Minibinder design against phage XkdN-like protein

The target is a phage XkdN-like protein.

Target sequence: MKNITVEMLLENSKKIEKKDTVKVKVEELNGAVLELEVLNRMEILDILSSNSTDKDSELIYTAGKIFKDEKLITKLGCQMNPIEVVPKVLSQSTIVNISELLMKKAGWNEKFTVEEVVEEIKN

Starting binder: SQERKEELRSFVRRLSREEQQELLQALIEEFVEGGSTDPFLLELFKAVVYVMVKEGTEFSSETQEAIIEILKRN

Co-folded model of the target and the binder:
């Protein structure tokens, strides 16, 4: 077991600043690749706890930069509620499947990553 | 209201971890088995989940699925 070093902290800081992404092949778009940001547990919870009427689409909109494209939003007439772009371009089954993937990637079932080592090892 | 959310979260934070778990399970039972639509219980449920997630609580797969279903349904 190693003590924490400055080098470890600096390297981990770079990992924290970098957003993880996931790429999904979308069958209804002939296997085209959709790149999505991996949302953390708090981001998922904020959306699920909101009063949104379409939480699956909101998860996908939040994770996907392509859905925030102003030209796309304008072409589909979604300026008043941009989240509506998602159900206008993806089937409901695809939306549900992608939202389930996003919730799975957020690590709701993650194990403990911190141990109390120092307090239990006394001299 | 945001004030209401913070009051409920503060109440939940004062509970022990064991009390938080017992409250969560009781609320899940009220929504899943009891079919509750009580908006106060929903806000309390959201506060319990928020605090427990913020504190890094691990949920079983069954508990996670129940939380997601309740939040998506409401």
């Amino acid at each position: 077991m190693k003590n924490i070093t400055v080098e470890m902290l600096l390297e981990n800081s770079k990992k924290i600043e970098k957003k993880d992404t996931v790429k999904v092949k979308v069958e209804e778009l002939n296997g085209a690749v959709l790149e999505l940001e991996v949302l953390n547990r708090m981001e998922i919870l904020d959306i699920l706890s909101s009063n949104s009427t379409d939480k699956d689409s909101e998860l996908i909109y939040t994770a996907g930069k392509i859905f925030k494209d102003e030209k796309l939003i304008t072409k589909l007439g979604c300026q008043m509620n941009p989240i509506e772009v998602v159900p206008k371009v993806l089937s409901q089954s695809t939306i549900v499947n992608i939202s389930e993937l996003l919730m799975k990637k957020a690590g709701w079932n993650e194990k403990f990553t911190v141990e109390e080592v120092v307090e239990e090892i006394k001299n | 209201s945001q004030e209401r959310k913070e009051e409920l979260r503060s109440f939940v934070r004062r509970l022990s971890r064991e009390e938080q778990q017992e409250l969560l399970q009781a609320l899940i039972e009220e929504f899943v088995e009891g079919g509750s639509t009580d908006p106060f219980l929903l806000e309390l449920f959201k506060a319990v989940v928020y605090v427990m997630v913020k504190e890094g609580t691990e949920f079983s797969s069954e508990t996670q699925e129940a939380i997601i279903e309740i939040l998506k349904r409401n």

All structures and binding effects here are computed, not measured, and may be mistaken.

Round 1. The binder takes F59→R and K72→L. F59 rests against target W108, while K72 lies along target L48 and forms a salt bridge with target D56. Carrying these mutations, the binder is probably much weaker than its parent, the starting design. It has no reliable modelled placement, perhaps because an aromatic contact and a charge pair go together.

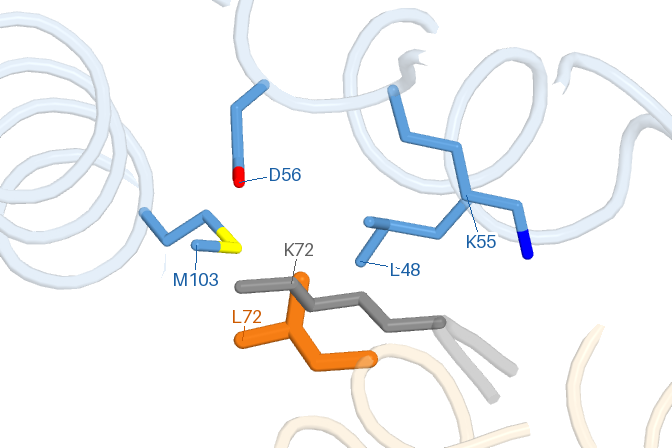
K72→L near target L48, K55, D56 and M103, with the old side chain gray, the new one orange and target residues blue. Only one of the repeated predictions is pictured each time, with dashes for its possible hydrogen bonds; the text follows the consensus of the predictions, so the two can differ.

Round 2. The mutations are V49→F, V53→L, Q64→R and K72→S. Both valines touch target L45, V53 also meets target R41 and M42, Q64 contacts target W108, and K72 pairs with target D56. The substitutions are predicted to reduce affinity sharply. The binding position becomes uncertain; larger residues may crowd target L45, and serine cannot keep the salt bridge.

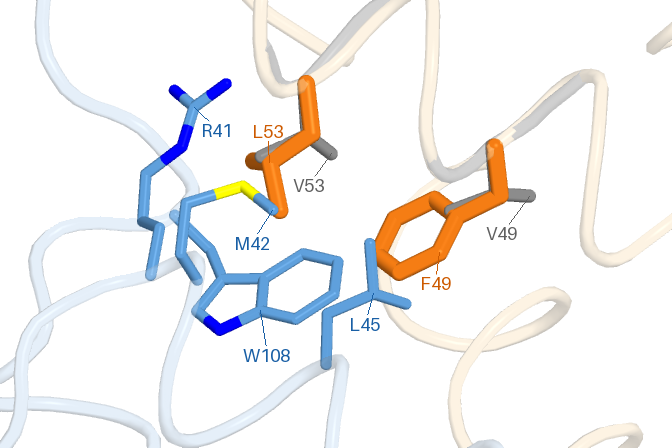
V53→L and V49→F, overlaid on the parent's pose, by target R41, M42 and L45.

Round 3. This round combines Q64→A, I68→Y, L71→G and N74→I. In helix 4, Q64, I68 and L71 meet target W108, M103 and L48 respectively; terminal N74 grazes target K55. In this variant, the modelled bond with the target is far weaker than in the parent. No dependable complex emerges. Glycine removes a hydrophobic side chain and may loosen the helix.

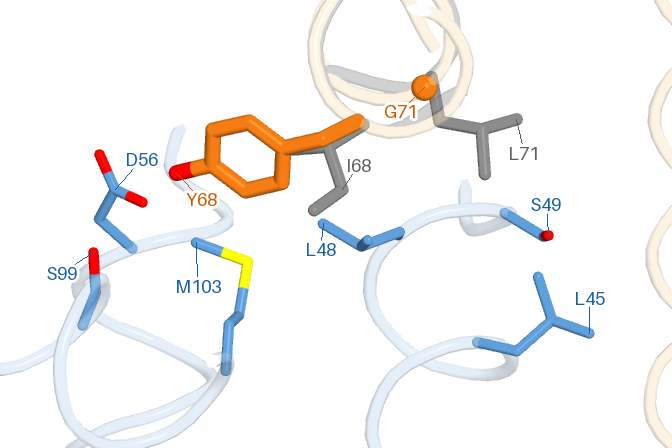
L71→G and I68→Y, overlaid on the parent's pose, near target L48 and M103.

Round 4. The binder takes K46→E, K54→Q, E58→Y and Q64→I. K46 hydrogen-bonds to the backbone of target S49, K54 brushes target M42, E58 touches target K111, and Q64 meets target W108. The resulting binder is probably much weaker than the parent. Its placement is unresolved. Glutamate cannot donate lysine's hydrogen bond, one possible cause among several.

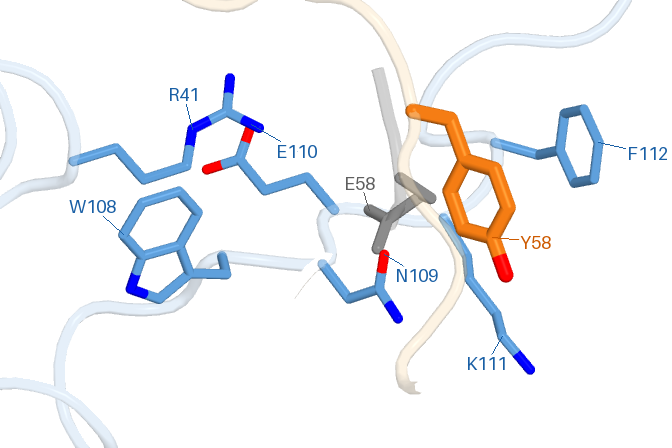
E58→Y near target R41, K111 and F112.

Round 5. The mutations are Y50→V, V53→I, T57→I and Q64→A. Y50 and V53 cover target M42 and L45, the backbones of V53 and T57 hydrogen-bond to target R41, and Q64 contacts target W108. The set reduces predicted affinity. With no trustworthy pose, reduced coverage by the smaller residues at 50 and 64 is only a guess.

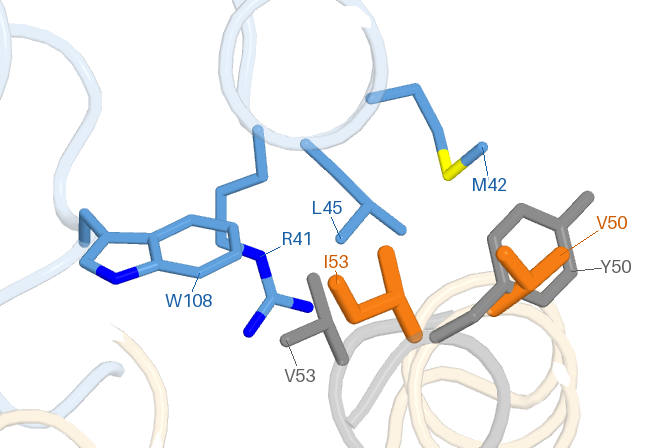
V53→I and Y50→V beside target R41, M42 and L45.

Round 6. F59→L and I67→Y change two binder residues that lean on target W108. In this variant, the bond with the target is expected to be far weaker than in the parent. The binder finds no convincing position, suggesting that shape matters around this tryptophan as well as hydrophobicity.

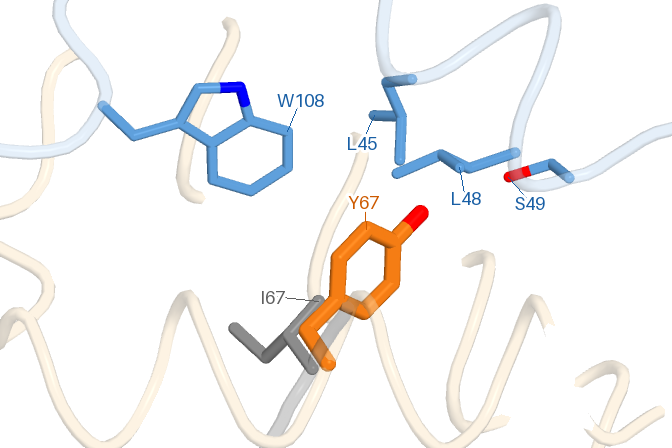
I67→Y, overlaid on the parent's pose, near target L45 and W108.

Round 7. The binder takes E58→R, F59→R and I68→L, at residues touching target K111, W108 and M103 respectively. Carrying these, it is probably weaker than the parent. R58 reaches target F112, L68 adds target L48, and binder Q64 and E65 gain hydrogen bonds. However, R59 has no lasting contact, I67 leaves target W108, and V53 leaves target R41. The lost packing plausibly outweighs the gains.

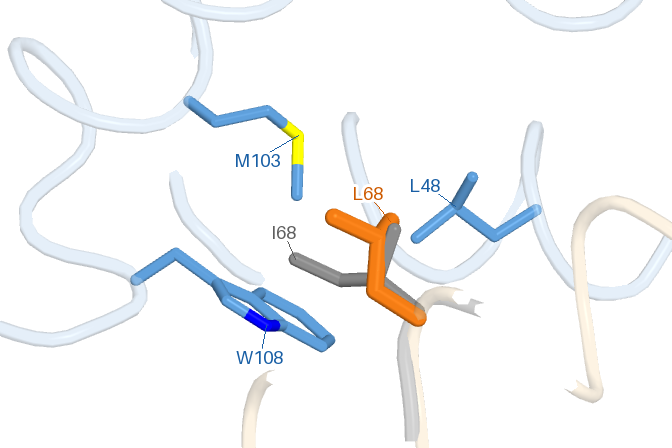
I68→L among target L48, M103 and W108.

Round 8. S61→A and Q64→N both fall in helix 4, where S61 has no lasting target contact and Q64 touches target W108. The pair enhances predicted affinity, and this variant replaces the starting design as parent. A61 stays clear of the target, N64 still meets target W108, and V53 loses its backbone hydrogen bond to target R41. These contacts do not explain the gain; the shorter amide may fit better, or alanine may steady the helix.

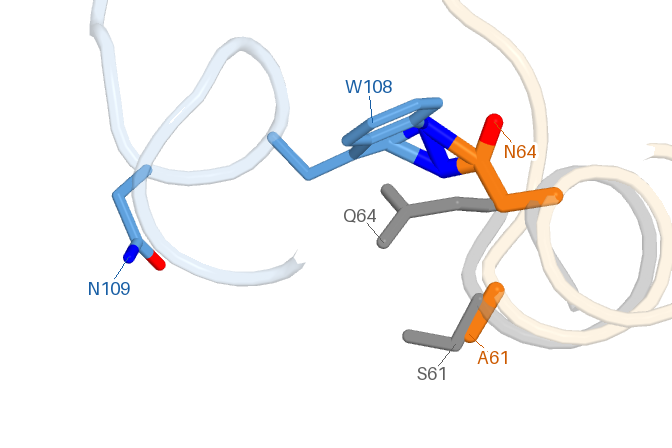
Q64→N and S61→A near target W108 and N109.

Round 9. The mutations are R9→K, V12→A, Y50→H and K54→E. R9 and V12, in helix 1, make no steady target contact; Y50 lies on target M42 and L45, and K54 skims target M42. The modelled bond with the target is stronger than in the parent, and all four are carried forward. H50 keeps only target M42, and the other positions' contacts are unchanged, leaving the gain unexplained.

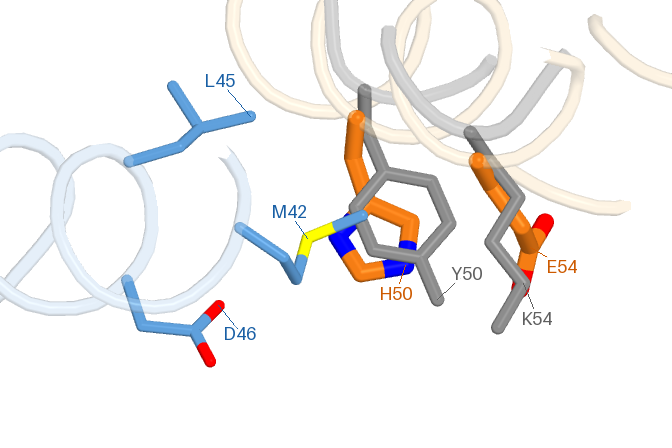
Y50→H and K54→E near target M42, L45 and D46.

Round 10. The binder takes V49→M and N74→E. V49 sits against target L45, and N74 lightly touches target K55. With these mutations, the binder is probably much weaker than the round 9 parent. Both positions keep their partners, so contacts offer no explanation, though methionine may be too long for the space.

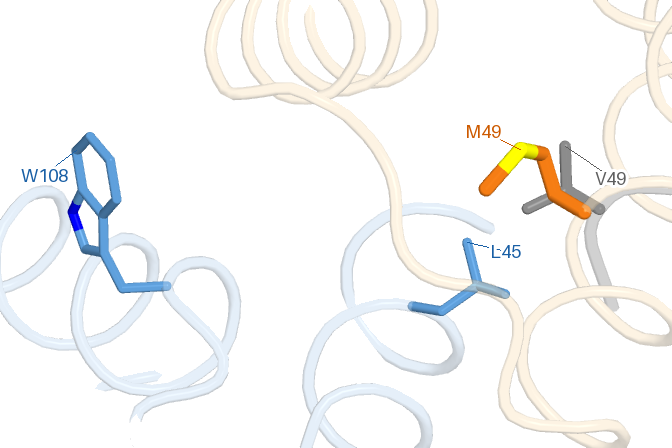
V49→M beside target L45 and W108.

Round 11. This round combines G56→S, I68→M, L71→H and K72→I. G56 grazes target R41, I68 now touches target M103 and W108, and L71 and K72 meet target L48, with K72 also pairing with target D56. The substitutions are expected to cut affinity greatly. No pose is well supported. Polar histidine may suit the hydrophobic patch poorly, and the salt bridge cannot survive.

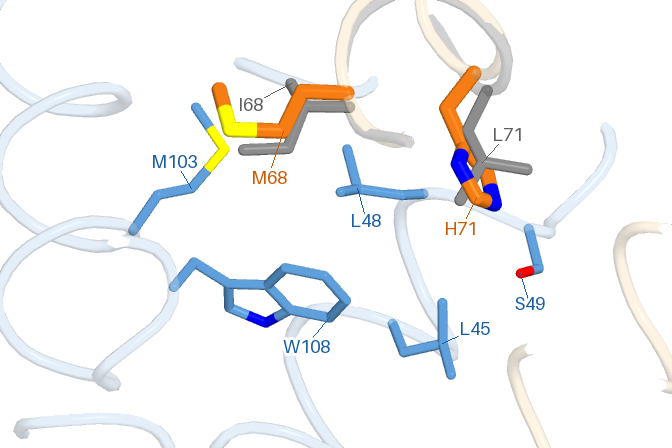
L71→H and I68→M, overlaid on the parent's pose, near target L48, M103 and W108.

Round 12. The mutations are K46→N, E54→I, T57→F and N64→W. K46 hydrogen-bonds to target S49, E54 brushes target M42, T57's backbone binds target R41, and N64 now hydrogen-bonds to the backbone of target W108. The predicted bond with the target is far weaker than in the parent. W64 reaches target R41, I44, L45, M103 and G107, but the binder shifts. The original hydrogen bonds from 46, 57 and 64 vanish, and V53 and F59 leave target W108. The bulky tryptophan may gain its contacts by displacing its neighbours.

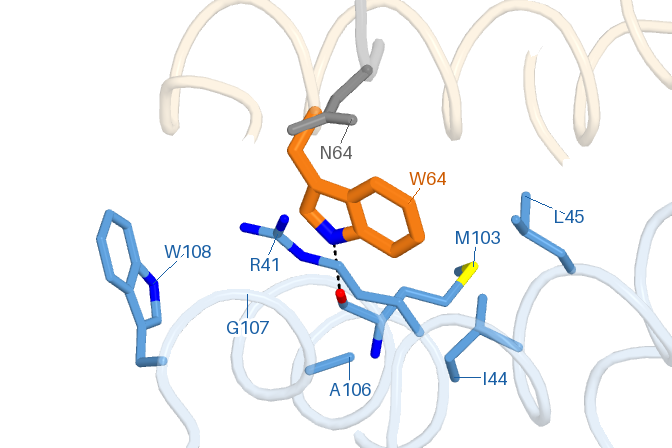
N64→W among target R41, I44, L45, M103, G107 and W108.

Round 13. The binder takes E54→Q and K72→P. E54 skims target M42, and K72 contacts target L48 and D56. This binder is probably much weaker than the parent. P72 makes only a backbone hydrogen bond to target K55, and binder R73 takes over the salt bridge. N64 gains a hydrogen bond to target R41, but T57 and L71 lose their backbone bonds. Proline may distort the end of helix 4.

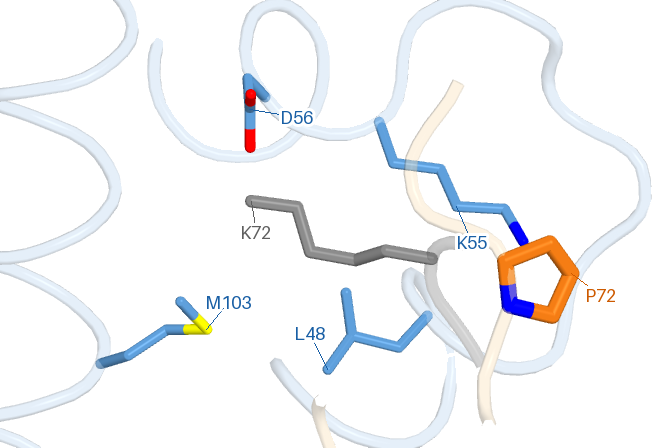
K72→P near target L48, K55 and D56.

Round 14. K46→R and K72→F replace the lysines that bond to target S49 and D56 respectively. The pair strongly reduces predicted affinity. R46 keeps its hydrogen bond but comes close to the like charge of target K55. F72 touches target L48, D56 and M103 without a salt bridge. Repulsion, an unpartnered aspartate, or both could be responsible.

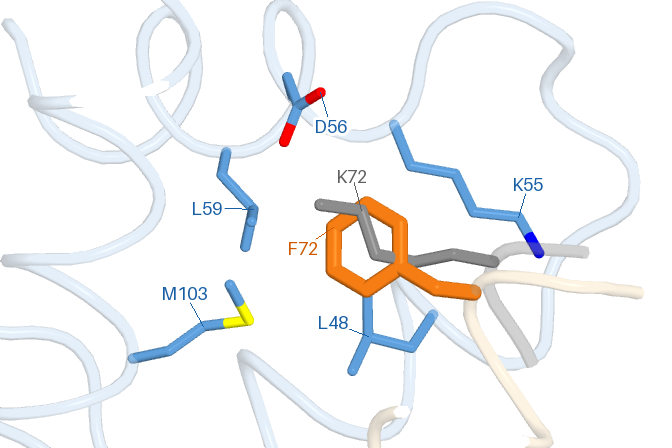
K72→F near target L48, K55, D56 and M103.

Round 15. The mutations are T57→F, N64→L, L71→I and K72→L. These residues bond to target R41, W108, K55 and D56 respectively, T57 and L71 through their backbones. The bond with the target is computed to be far weaker than in the parent. Placement is unreliable, possibly because leucines cannot supply the polar interactions at 64 and 72.

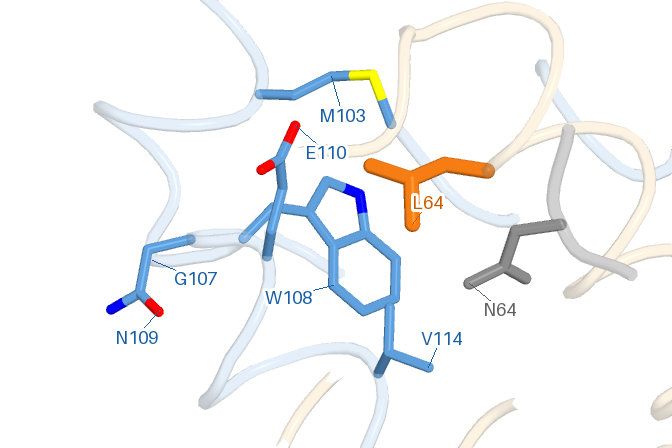
N64→L near target G107, W108 and N109.

Round 16. The binder takes K46→Y and L71→V. K46 hydrogen-bonds to target S49, while L71 nestles against target L48. Carrying both, the binder is probably much weaker than the parent. Its position is undetermined. Valine is shorter and less suited to helices, and tyrosine may not reproduce lysine's bond.

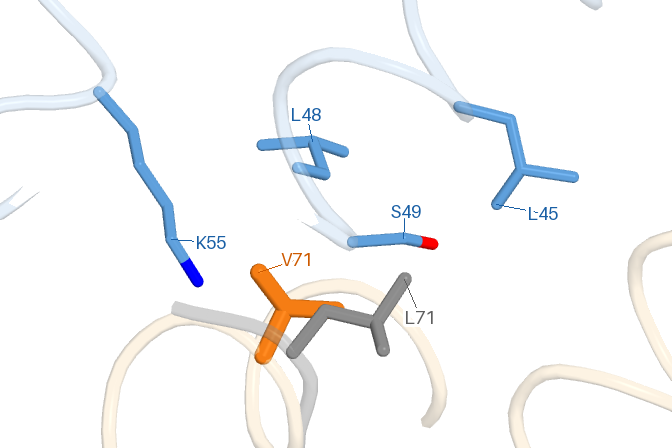
L71→V, overlaid on the parent's pose, near target L48, S49 and K55.

Round 17. I67→A, I68→F and K72→L all lie in helix 4. Both isoleucines touch target W108, I68 also meets target M103, and K72 pairs with target D56. The substitutions are predicted to lower affinity steeply. No credible pose results; reshaped packing and the missing charge are both plausible causes.

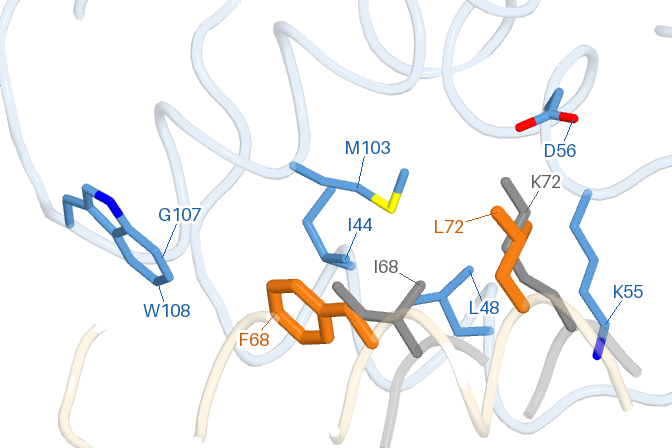
I68→F and K72→L near target L48, D56, M103 and W108.

Round 18. This round combines V53→D, N64→L, I68→R and L71→V. V53 sits among target R41, M42, L45 and W108; N64 and I68 also meet target W108, and L71 meets target L48. The expected bond with the target is far weaker than in the parent. The complex is poorly defined, perhaps because two charges enter a largely hydrophobic interface.

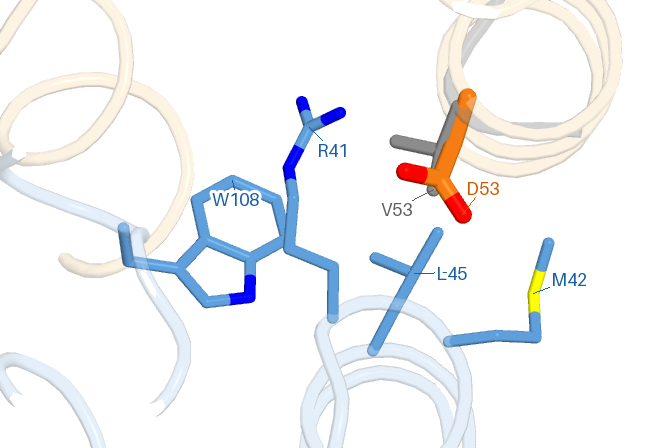
V53→D, overlaid on the parent's pose, among target R41, M42, L45 and W108.

Round 19. The binder takes Q21→E, E58→W and E65→R, in helix 2, a loop and helix 4 respectively. None of the old residues has a steady target contact in the parent. Carrying these mutations, the binder is probably stronger, and all three are kept. W58 lies against target R41, G107 and F112, while E21 and R65 make no lasting contact. The broad ring likely adds packing at the interface's edge, although it is not tested alone.

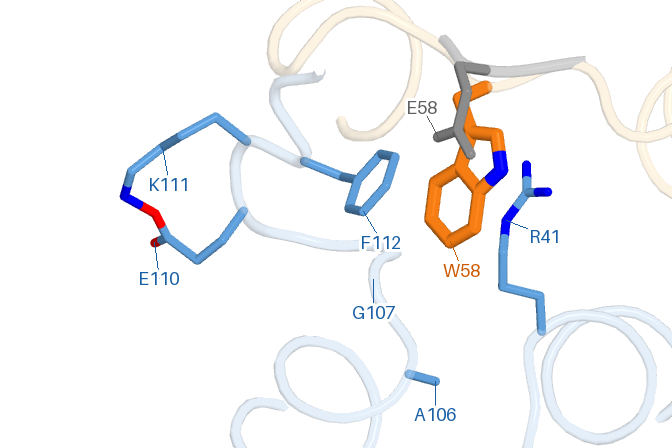
E58→W near target R41, G107 and F112.

The round 19 design, which carries the mutations of rounds 8, 9 and 19, is the best overall. It is predicted to bind far better than the starting design, with a confidently modelled interface.

Final binder: SQERKEELKSFARRLSREEQEELLQALIEEFVEGGSTDPFLLELFKAVVHVMVEEGTWFSAETNRAIIEILKRN

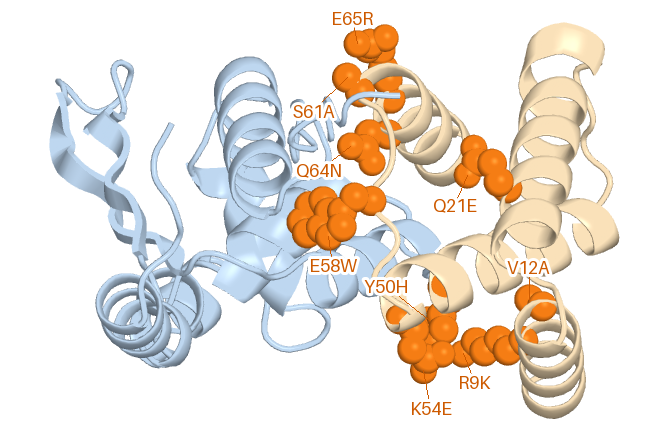
The final complex, with the target pale blue, the binder pale orange and side chains that differ from the start as orange spheres.

Because mutations always come in groups, preferences at single positions are inferences. The predictions favor a closely fitted hydrophobic centre: binder V49 and V53 on target L45, F59, I67 and I68 around target W108, and L71 on target L48. Around it, they favor lysine at binder 46 for the backbone of target S49, lysine at 72 for target D56, and a short amide at 64 for the backbone of target G107 and W108. At the edges, histidine at 50 serves against target M42, the backbone of T57 holds target R41, and the loop accommodates a large aromatic at 58 beside target F112.

The predictions disfavor charging or resizing the central hydrophobic residues, putting bulk at 64, and replacing either lysine. Extra contacts do not appear to pay when they come at the cost of the packing around target W108 or the salt bridge from binder K72.